# Nanobody swaps against an Enterococcus cytoplasmic protein

The target was a cytoplasmic protein from Enterococcus, and the site was a largely helical surface mixing hydrophobic and acidic side chains.

Target sequence: MKDKNVFNYFKQMYADKAEYKEQMAELKKLPHDYQVVYKEIQNFLWEFTAGSGMDMLEPMYELLAFFQEGANNQVPILDLVGEDVGEFAENMLHEIQAKTRINELKRKMNERVAKEINKEK

Starting nanobody (VHH) sequence: QVQLVESGGGLVQPGGSLRLSCAASGFTLGNDLDIWVRQAPGKGPEWIAYIKNSRIKFRDDSTKGRFTISRDNAKNTLYLQMTSLKPEDTALYYCARFRPSGSNKAYRGPGTQVTVSS

All structures and binding changes here were computed, and none was measured in the lab. Residues are numbered sequentially along each chain, not by an antibody scheme.

In the starting model, the binder's CDR3 lay against target Phe66, Glu69, Gly70, Leu80 and Phe88. Its CDR2 gathered around target Asp79, and its framework met target Asn73, Gln74 and Pro76. Each design was made from, and compared with, the best sequence so far, called the parent sequence. Swaps were carried forward only where stated.

## R59Y + F98V

With R59Y + F98V present, the binder's hold was predicted to loosen. Binder Arg59 had made no steady contact, whereas Phe98 in CDR3 had rested on target Phe66, Glu69, Gly70 and Leu80. The design could not be placed reliably on the target. Valine was probably too small to replace the ring, though neither swap was tested alone.

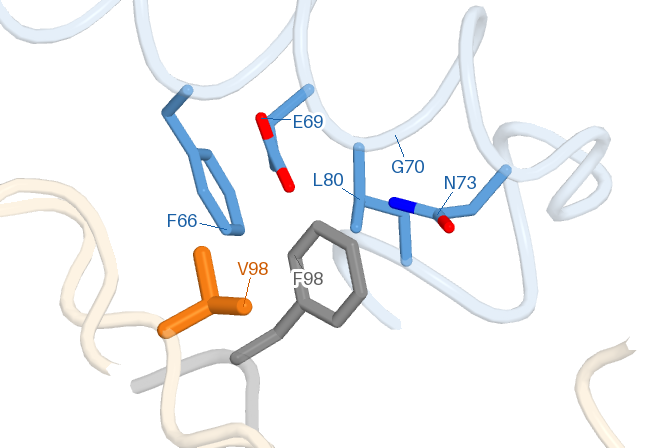
F98V is shown with the old side chain in gray, the new one in orange, and target residues including Phe66, Glu69 and Leu80 in blue. Throughout, dashed lines are the polar contacts of just the one model drawn; the text counts only contacts that most of the models share.

## K52L + R59Y

The binder bearing K52L + R59Y underperformed the parent sequence in the prediction. Lys52 in CDR2 had donated a hydrogen bond to the backbone of target Asp79, which a leucine side chain cannot do. That may have been the cost, but no dependable complex emerged, and R59Y could have contributed.

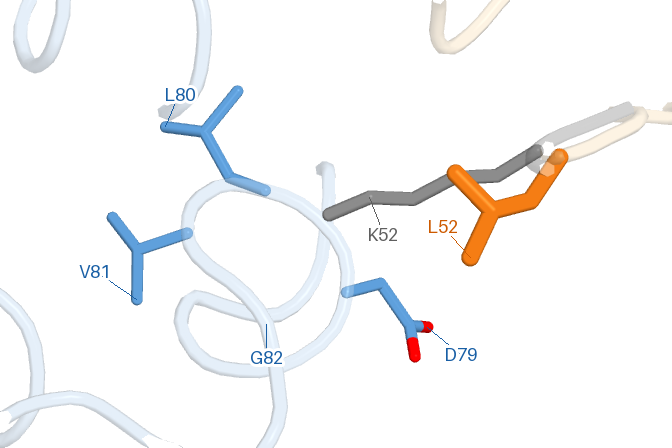
K52L is overlaid on the parent's pose beside target Asp79 and Leu80.

## N104Y

Carrying N104Y, the binder was expected to attach more firmly. Asn104 in CDR3 had touched target Phe66 and Phe88. Tyrosine kept both, reached target Met92 and hydrogen-bonded to target Glu95, which also gained a bond from the backbone of binder Gly102. A larger side chain with a polar tip appeared to suit this hydrophobic patch with its acidic edge. The design became the parent sequence.

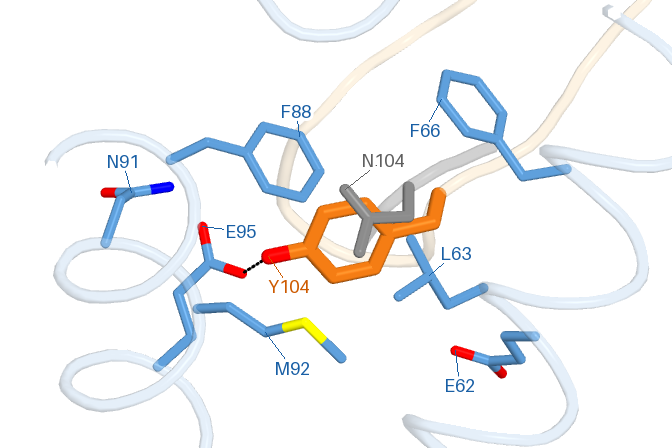
N104Y is shown among target Phe66, Phe88, Met92 and Glu95.

## P100L + G102N

For P100L + G102N, predicted binding went up. Binder Pro100 had only grazed target Phe66, Leu80 and Phe88, while leucine settled against Phe66. Binder Asn102 kept the backbone hydrogen bond to target Glu95, and framework Trp47 gained a backbone-to-backbone bond with target Asn73. Better hydrophobic packing was a plausible cause, although the swaps were not separated. Both were carried forward.

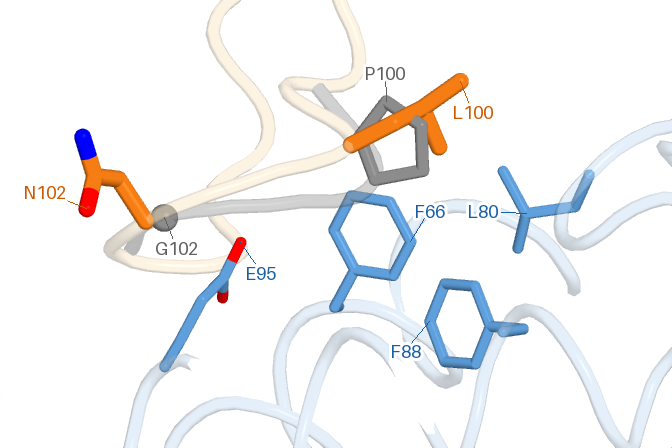
P100L + G102N is shown with target Phe66, Leu80, Phe88 and Glu95.

## G30N + Y104R

G30N + Y104R was computed to be favorable for binding. Position 30 in CDR1 had no lasting contact before or after. Binder Arg104 kept tyrosine's hydrophobic partners, added target Leu63 and formed a salt bridge with target Glu95. Binder Leu33 and Leu100 also gained contact with target Leu80 and Phe88, respectively. Arginine's long stem and charged tip seemed to match the patch, though a contribution from G30N remained possible. Both swaps entered the parent sequence.

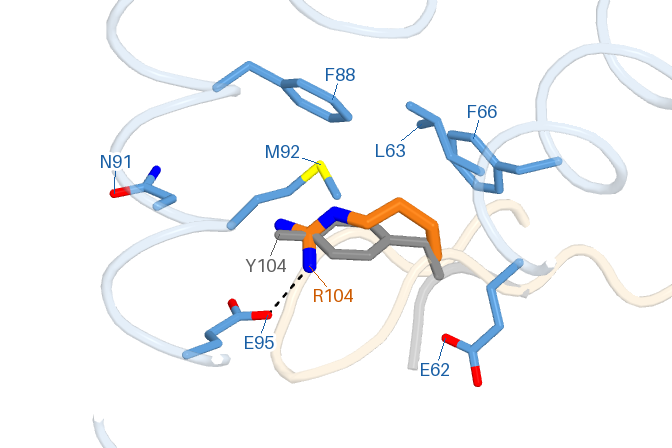
Y104R is shown with target Leu63, Phe66, Phe88, Met92 and Glu95.

## R104D + K105Y

With R104D + K105Y in place, the modelled hold loosened sharply. No trustworthy pose was found. Aspartate probably lacked arginine's reach across the hydrophobic patch and set a negative charge near target Glu95. Binder Lys105 had only brushed target Glu62 and Phe66, but replacing it removed another positive charge near an acidic surface.

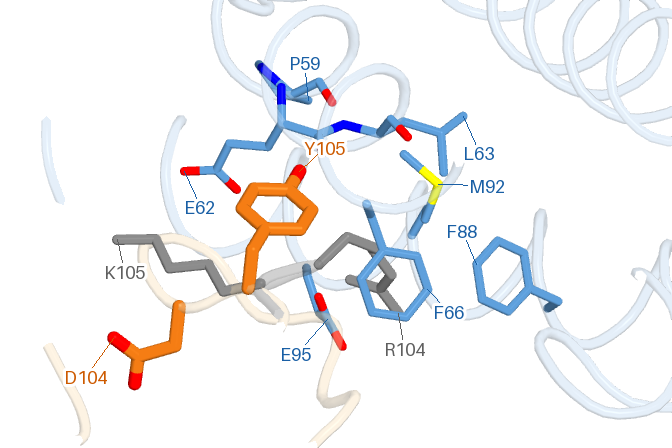
R104D + K105Y is overlaid on the parent's pose near target Glu62, Phe66 and Glu95.

## F98T + L100R

The binder bearing F98T + L100R fell far below the parent sequence in predicted binding. Binder Phe98 and Leu100 had together covered target Phe66, Leu80 and Phe88. The new complex was too uncertain to read, but a small polar residue and a charged one were likely poor partners for that hydrophobic surface.

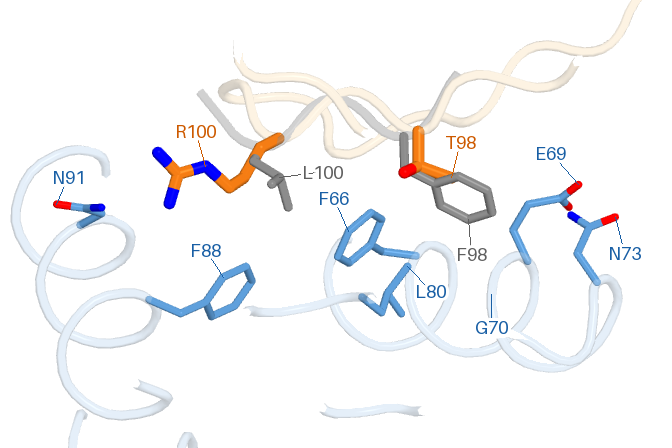
F98T + L100R is shown with target Phe66, Leu80 and Phe88.

## F98Y + N102D

Carrying F98Y + N102D, the binder was expected to attach far less firmly. Binder Tyr98 kept the ring's contacts and added hydrogen bonds to target Asn73 and the backbone of target Glu69. However, binder Asp102 lost the backbone bond to target Glu95, and Arg104 left target Leu63. Repulsion between the two acids or the cost of burying a hydroxyl may have outweighed the new bonds.

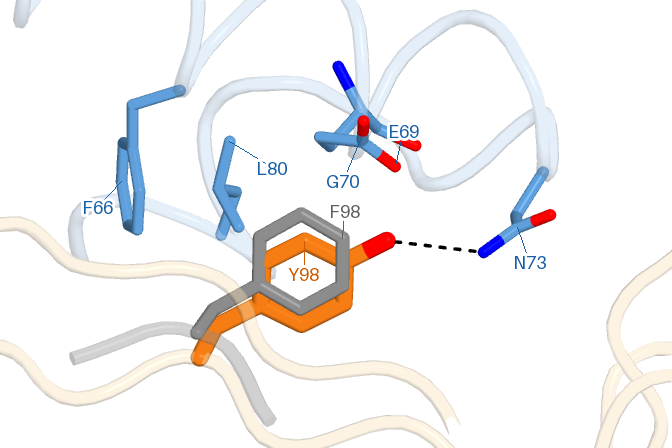
F98Y is shown with target Phe66, Glu69 and Asn73.

## R59N + R104L

For R59N + R104L, computed binding went steeply down. Binder position 59 still had no steady partner. Leu104 kept the hydrophobic contacts but lost the salt bridge to target Glu95. Binder Ser103 gained a hydrogen bond to target Glu62, while Trp47 and Leu100 lost target Val75 and Phe88, respectively. This suggested that hydrophobic contact alone was not enough at position 104.

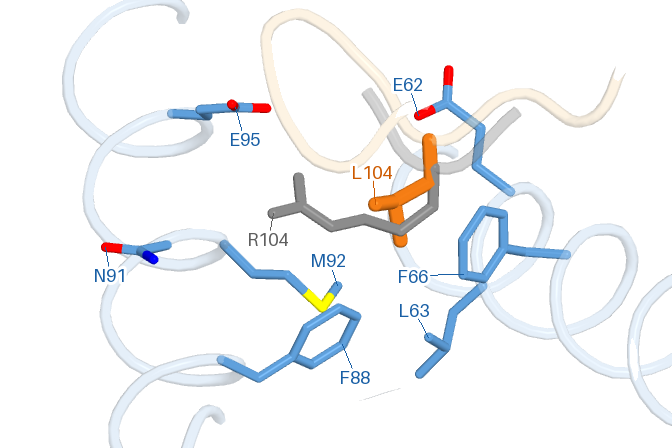
R104L is shown with target Leu63, Phe88, Met92 and Glu95.

## F98L + R104S

F98L + R104S was predicted to be strongly unfavorable. The design had no reliable placement. Both swaps shrank CDR3 side chains that had lain against target Phe66, and serine could not replace the salt bridge to target Glu95, so either could have been responsible.

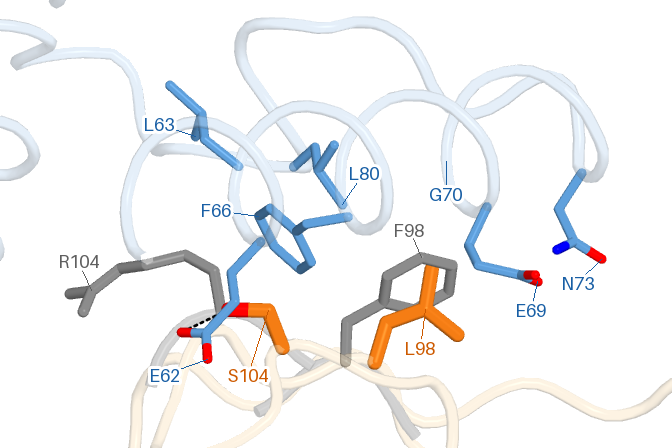
F98L + R104S is shown with target Leu63, Phe66, Glu69 and Leu80.

## Y50H + R59Y

With Y50H + R59Y present, the predicted hold loosened greatly. Tyr50 in CDR2 had both leaned on and hydrogen-bonded to target Asp79. The shorter histidine may have missed that bond, but the pose was uncertain. Every design containing R59Y had lacked a reliable pose, so that swap also remained suspect.

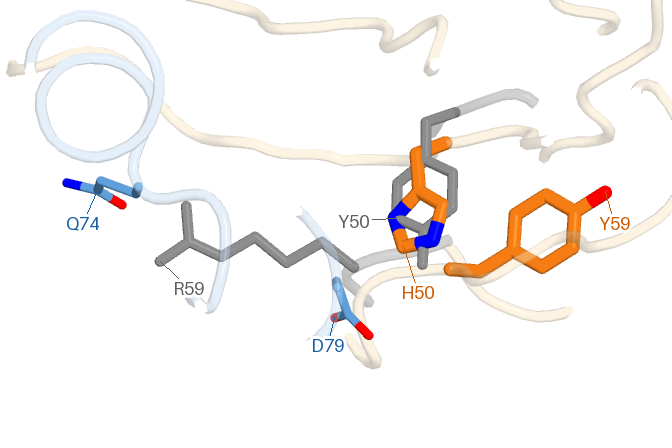
Y50H + R59Y is shown with target Gln74 and Asp79.

## K52D + L100F

The binder bearing K52D + L100F badly underperformed the parent sequence in the model. Binder Phe100 touched target Phe66 and Phe88, as leucine had. Asp52 lost lysine's hydrogen bonds to the backbone of target Asp79 and Leu80. Reversing the charge beside an acidic residue seemed the likelier cause, though the bulkier ring was not cleared.

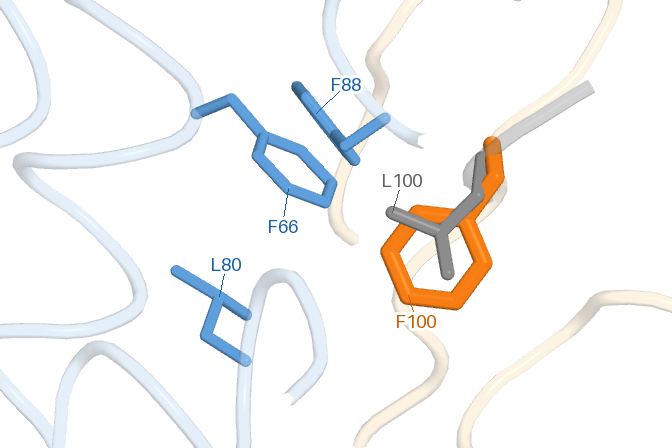
L100F is shown with target Phe66, Leu80 and Phe88.

## K57Y

Carrying K57Y, the binder was predicted to attach much less firmly. Lys57 in CDR2 had formed a salt bridge with target Asp79, whereas tyrosine found no stable partner. Binder Leu33 also lost target Leu80, and Trp47 lost target Val75 and Pro76. This single swap suggested that the charge pair helped seat the neighboring interface.

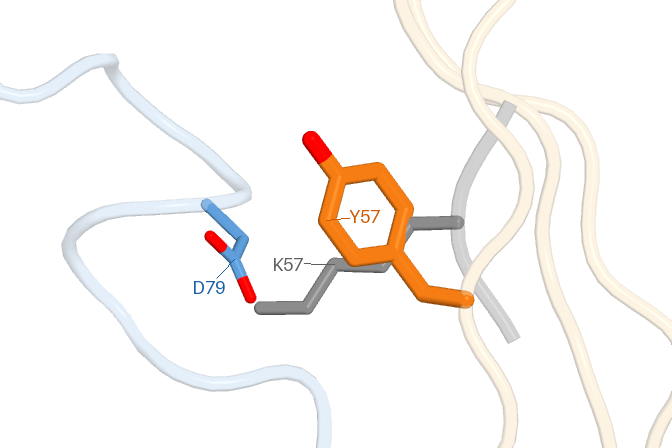
K57Y is shown beside target Asp79.

## R99L

For R99L, expected binding went down. Both side chains at this CDR3 position only skimmed target Phe66. Binder Arg104 and Lys105 gained contacts with target Glu62, but Arg104 lost target Met92. Direct contacts did not explain the result; Arg99 may have helped shape the loop.

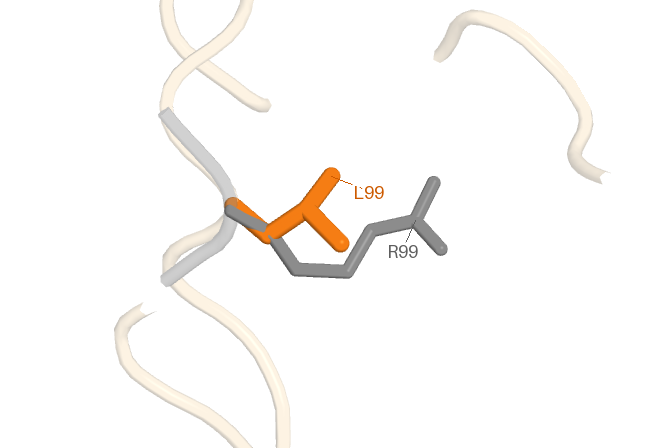
R99L is shown with no target residue close enough to draw.

## R104H

R104H was computed to be highly unfavorable for binding. Histidine still met target Phe66, Phe88 and Met92, but lost Leu63 and the salt bridge to Glu95. Binder Leu100 also came off target Phe88. Because histidine is shorter and mostly neutral, this isolated swap pointed to a preference for both reach and positive charge.

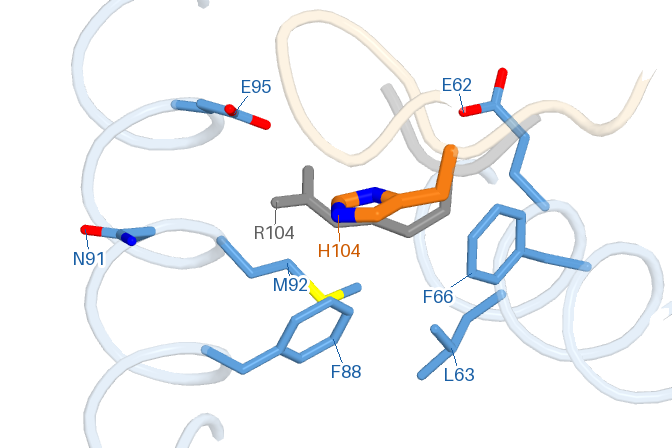
R104H is shown with target Leu63, Phe66, Met92 and Glu95.

## L33Y + L100I

With L33Y + L100I in place, the hold was expected to loosen markedly. Leu33 in CDR1 had contacted target Leu80, and binder Leu100 had contacted target Phe66 and Phe88. No credible complex was obtained. Tyrosine's bulk or isoleucine's branching near the backbone may have spoiled the fit.

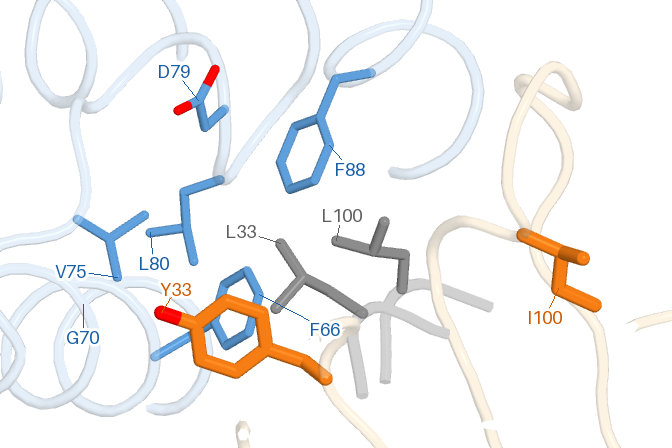
L33Y + L100I is shown with target Phe66, Leu80 and Phe88.

## S103N + R104S

The binder bearing S103N + R104S trailed far behind the parent sequence in predicted binding. Binder position 103 stayed at the fringe, while Ser104 retained only target Phe66. Binder Asn102 lost its bond to target Glu95, and Leu33 and Trp47 lost packing too. Serine was probably too short to span the patch.

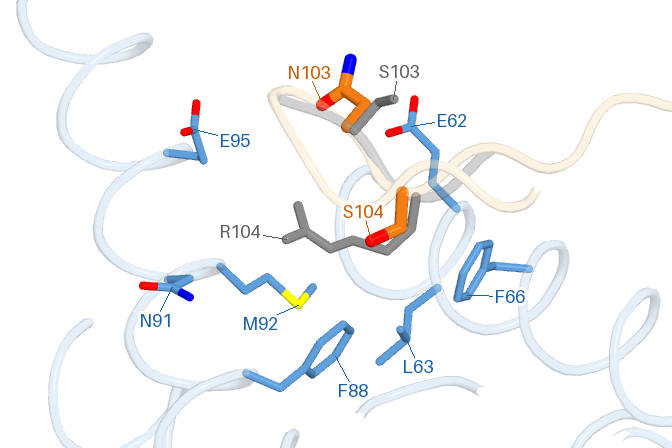
S103N + R104S is shown with target Glu62, Phe66 and Glu95.

## Y50K + S103L

Carrying Y50K + S103L, the binder was modelled as attaching far less firmly. Binder Lys50 made a salt bridge with target Asp79, and Leu103 hardly reached target Glu62. Meanwhile, binder Trp47 lost target Pro76, Lys52 lost its bond to target Leu80, and Leu100 lost target Phe88. Another lysine in this already positive cluster may have disturbed the binder's seating, though S103L could have shared the blame.

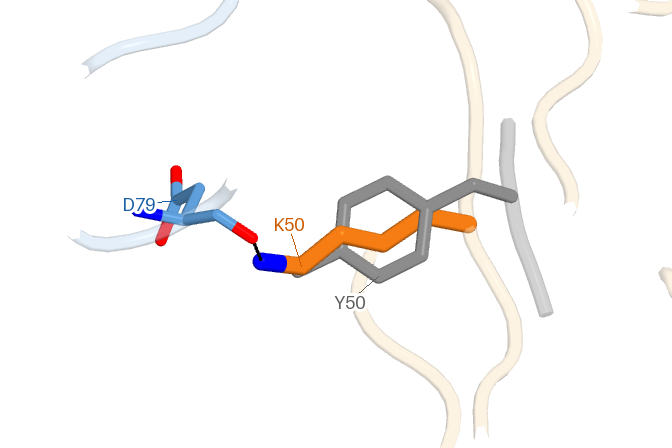
Y50K is shown beside target Asp79.

## R99K + R104K

R99K + R104K was unfavorable for predicted binding. Binder Lys99 stayed marginal to the interface. Lys104 preserved the salt bridge to target Glu95 but lost target Leu63 and Met92, and binder Leu33 and Leu100 also lost contacts. Keeping the charge may have limited the damage without reproducing arginine's fit.

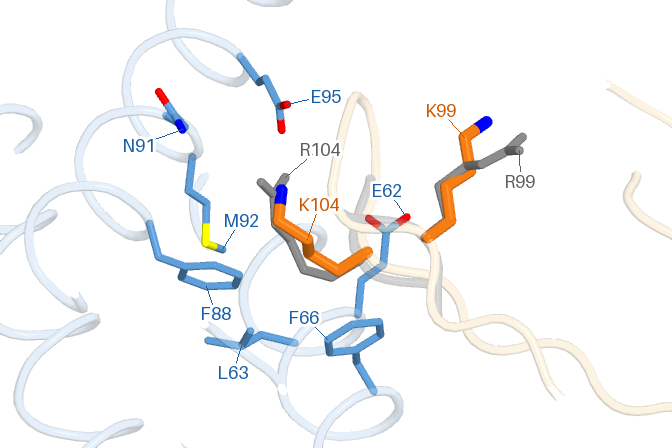
R99K + R104K is shown with target Leu63, Phe66, Met92 and Glu95.

## The best design and what the target wanted

The best design carried G30N + P100L + G102N + N104R. It was predicted to bind far better than the starting nanobody, and its interface was modelled with confidence.

Final sequence: QVQLVESGGGLVQPGGSLRLSCAASGFTLNNDLDIWVRQAPGKGPEWIAYIKNSRIKFRDDSTKGRFTISRDNAKNTLYLQMTSLKPEDTALYYCARFRLSNSRKAYRGPGTQVTVSS

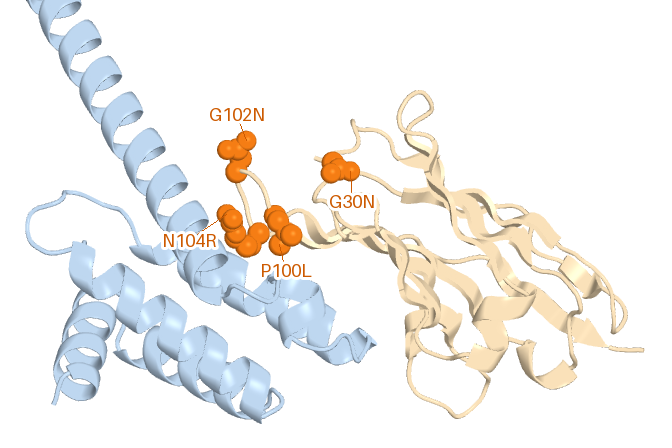
The final complex is shown with the target in pale blue, the binder in pale orange and the side chains changed from the start as orange spheres.

The predictions favored hydrophobic cover over target Phe66, Leu80 and Phe88, supplied by binder Phe98, Leu100 and Leu33. At binder position 104 they favored arginine, which crossed target Leu63, Phe66, Phe88 and Met92 to pair with Glu95. Around target Asp79, they favored hydrogen-bond donors at binder Tyr50 and Lys52 and a positive charge at Lys57. The unchanged framework completed the interface, with Val37, Pro45, Trp47 and Tyr94 along target Asn73 to Pro76, and Arg108 paired with target Glu69.

The predictions most directly disfavored K57Y, R99L and R104H. Paired swaps also argued against acidic residues near target Asp79 or Glu95, smaller side chains at binder position 98, and short or uncharged ones at 104. Designs that gained a hydrogen bond or salt bridge while losing established contacts were predicted to bind less well.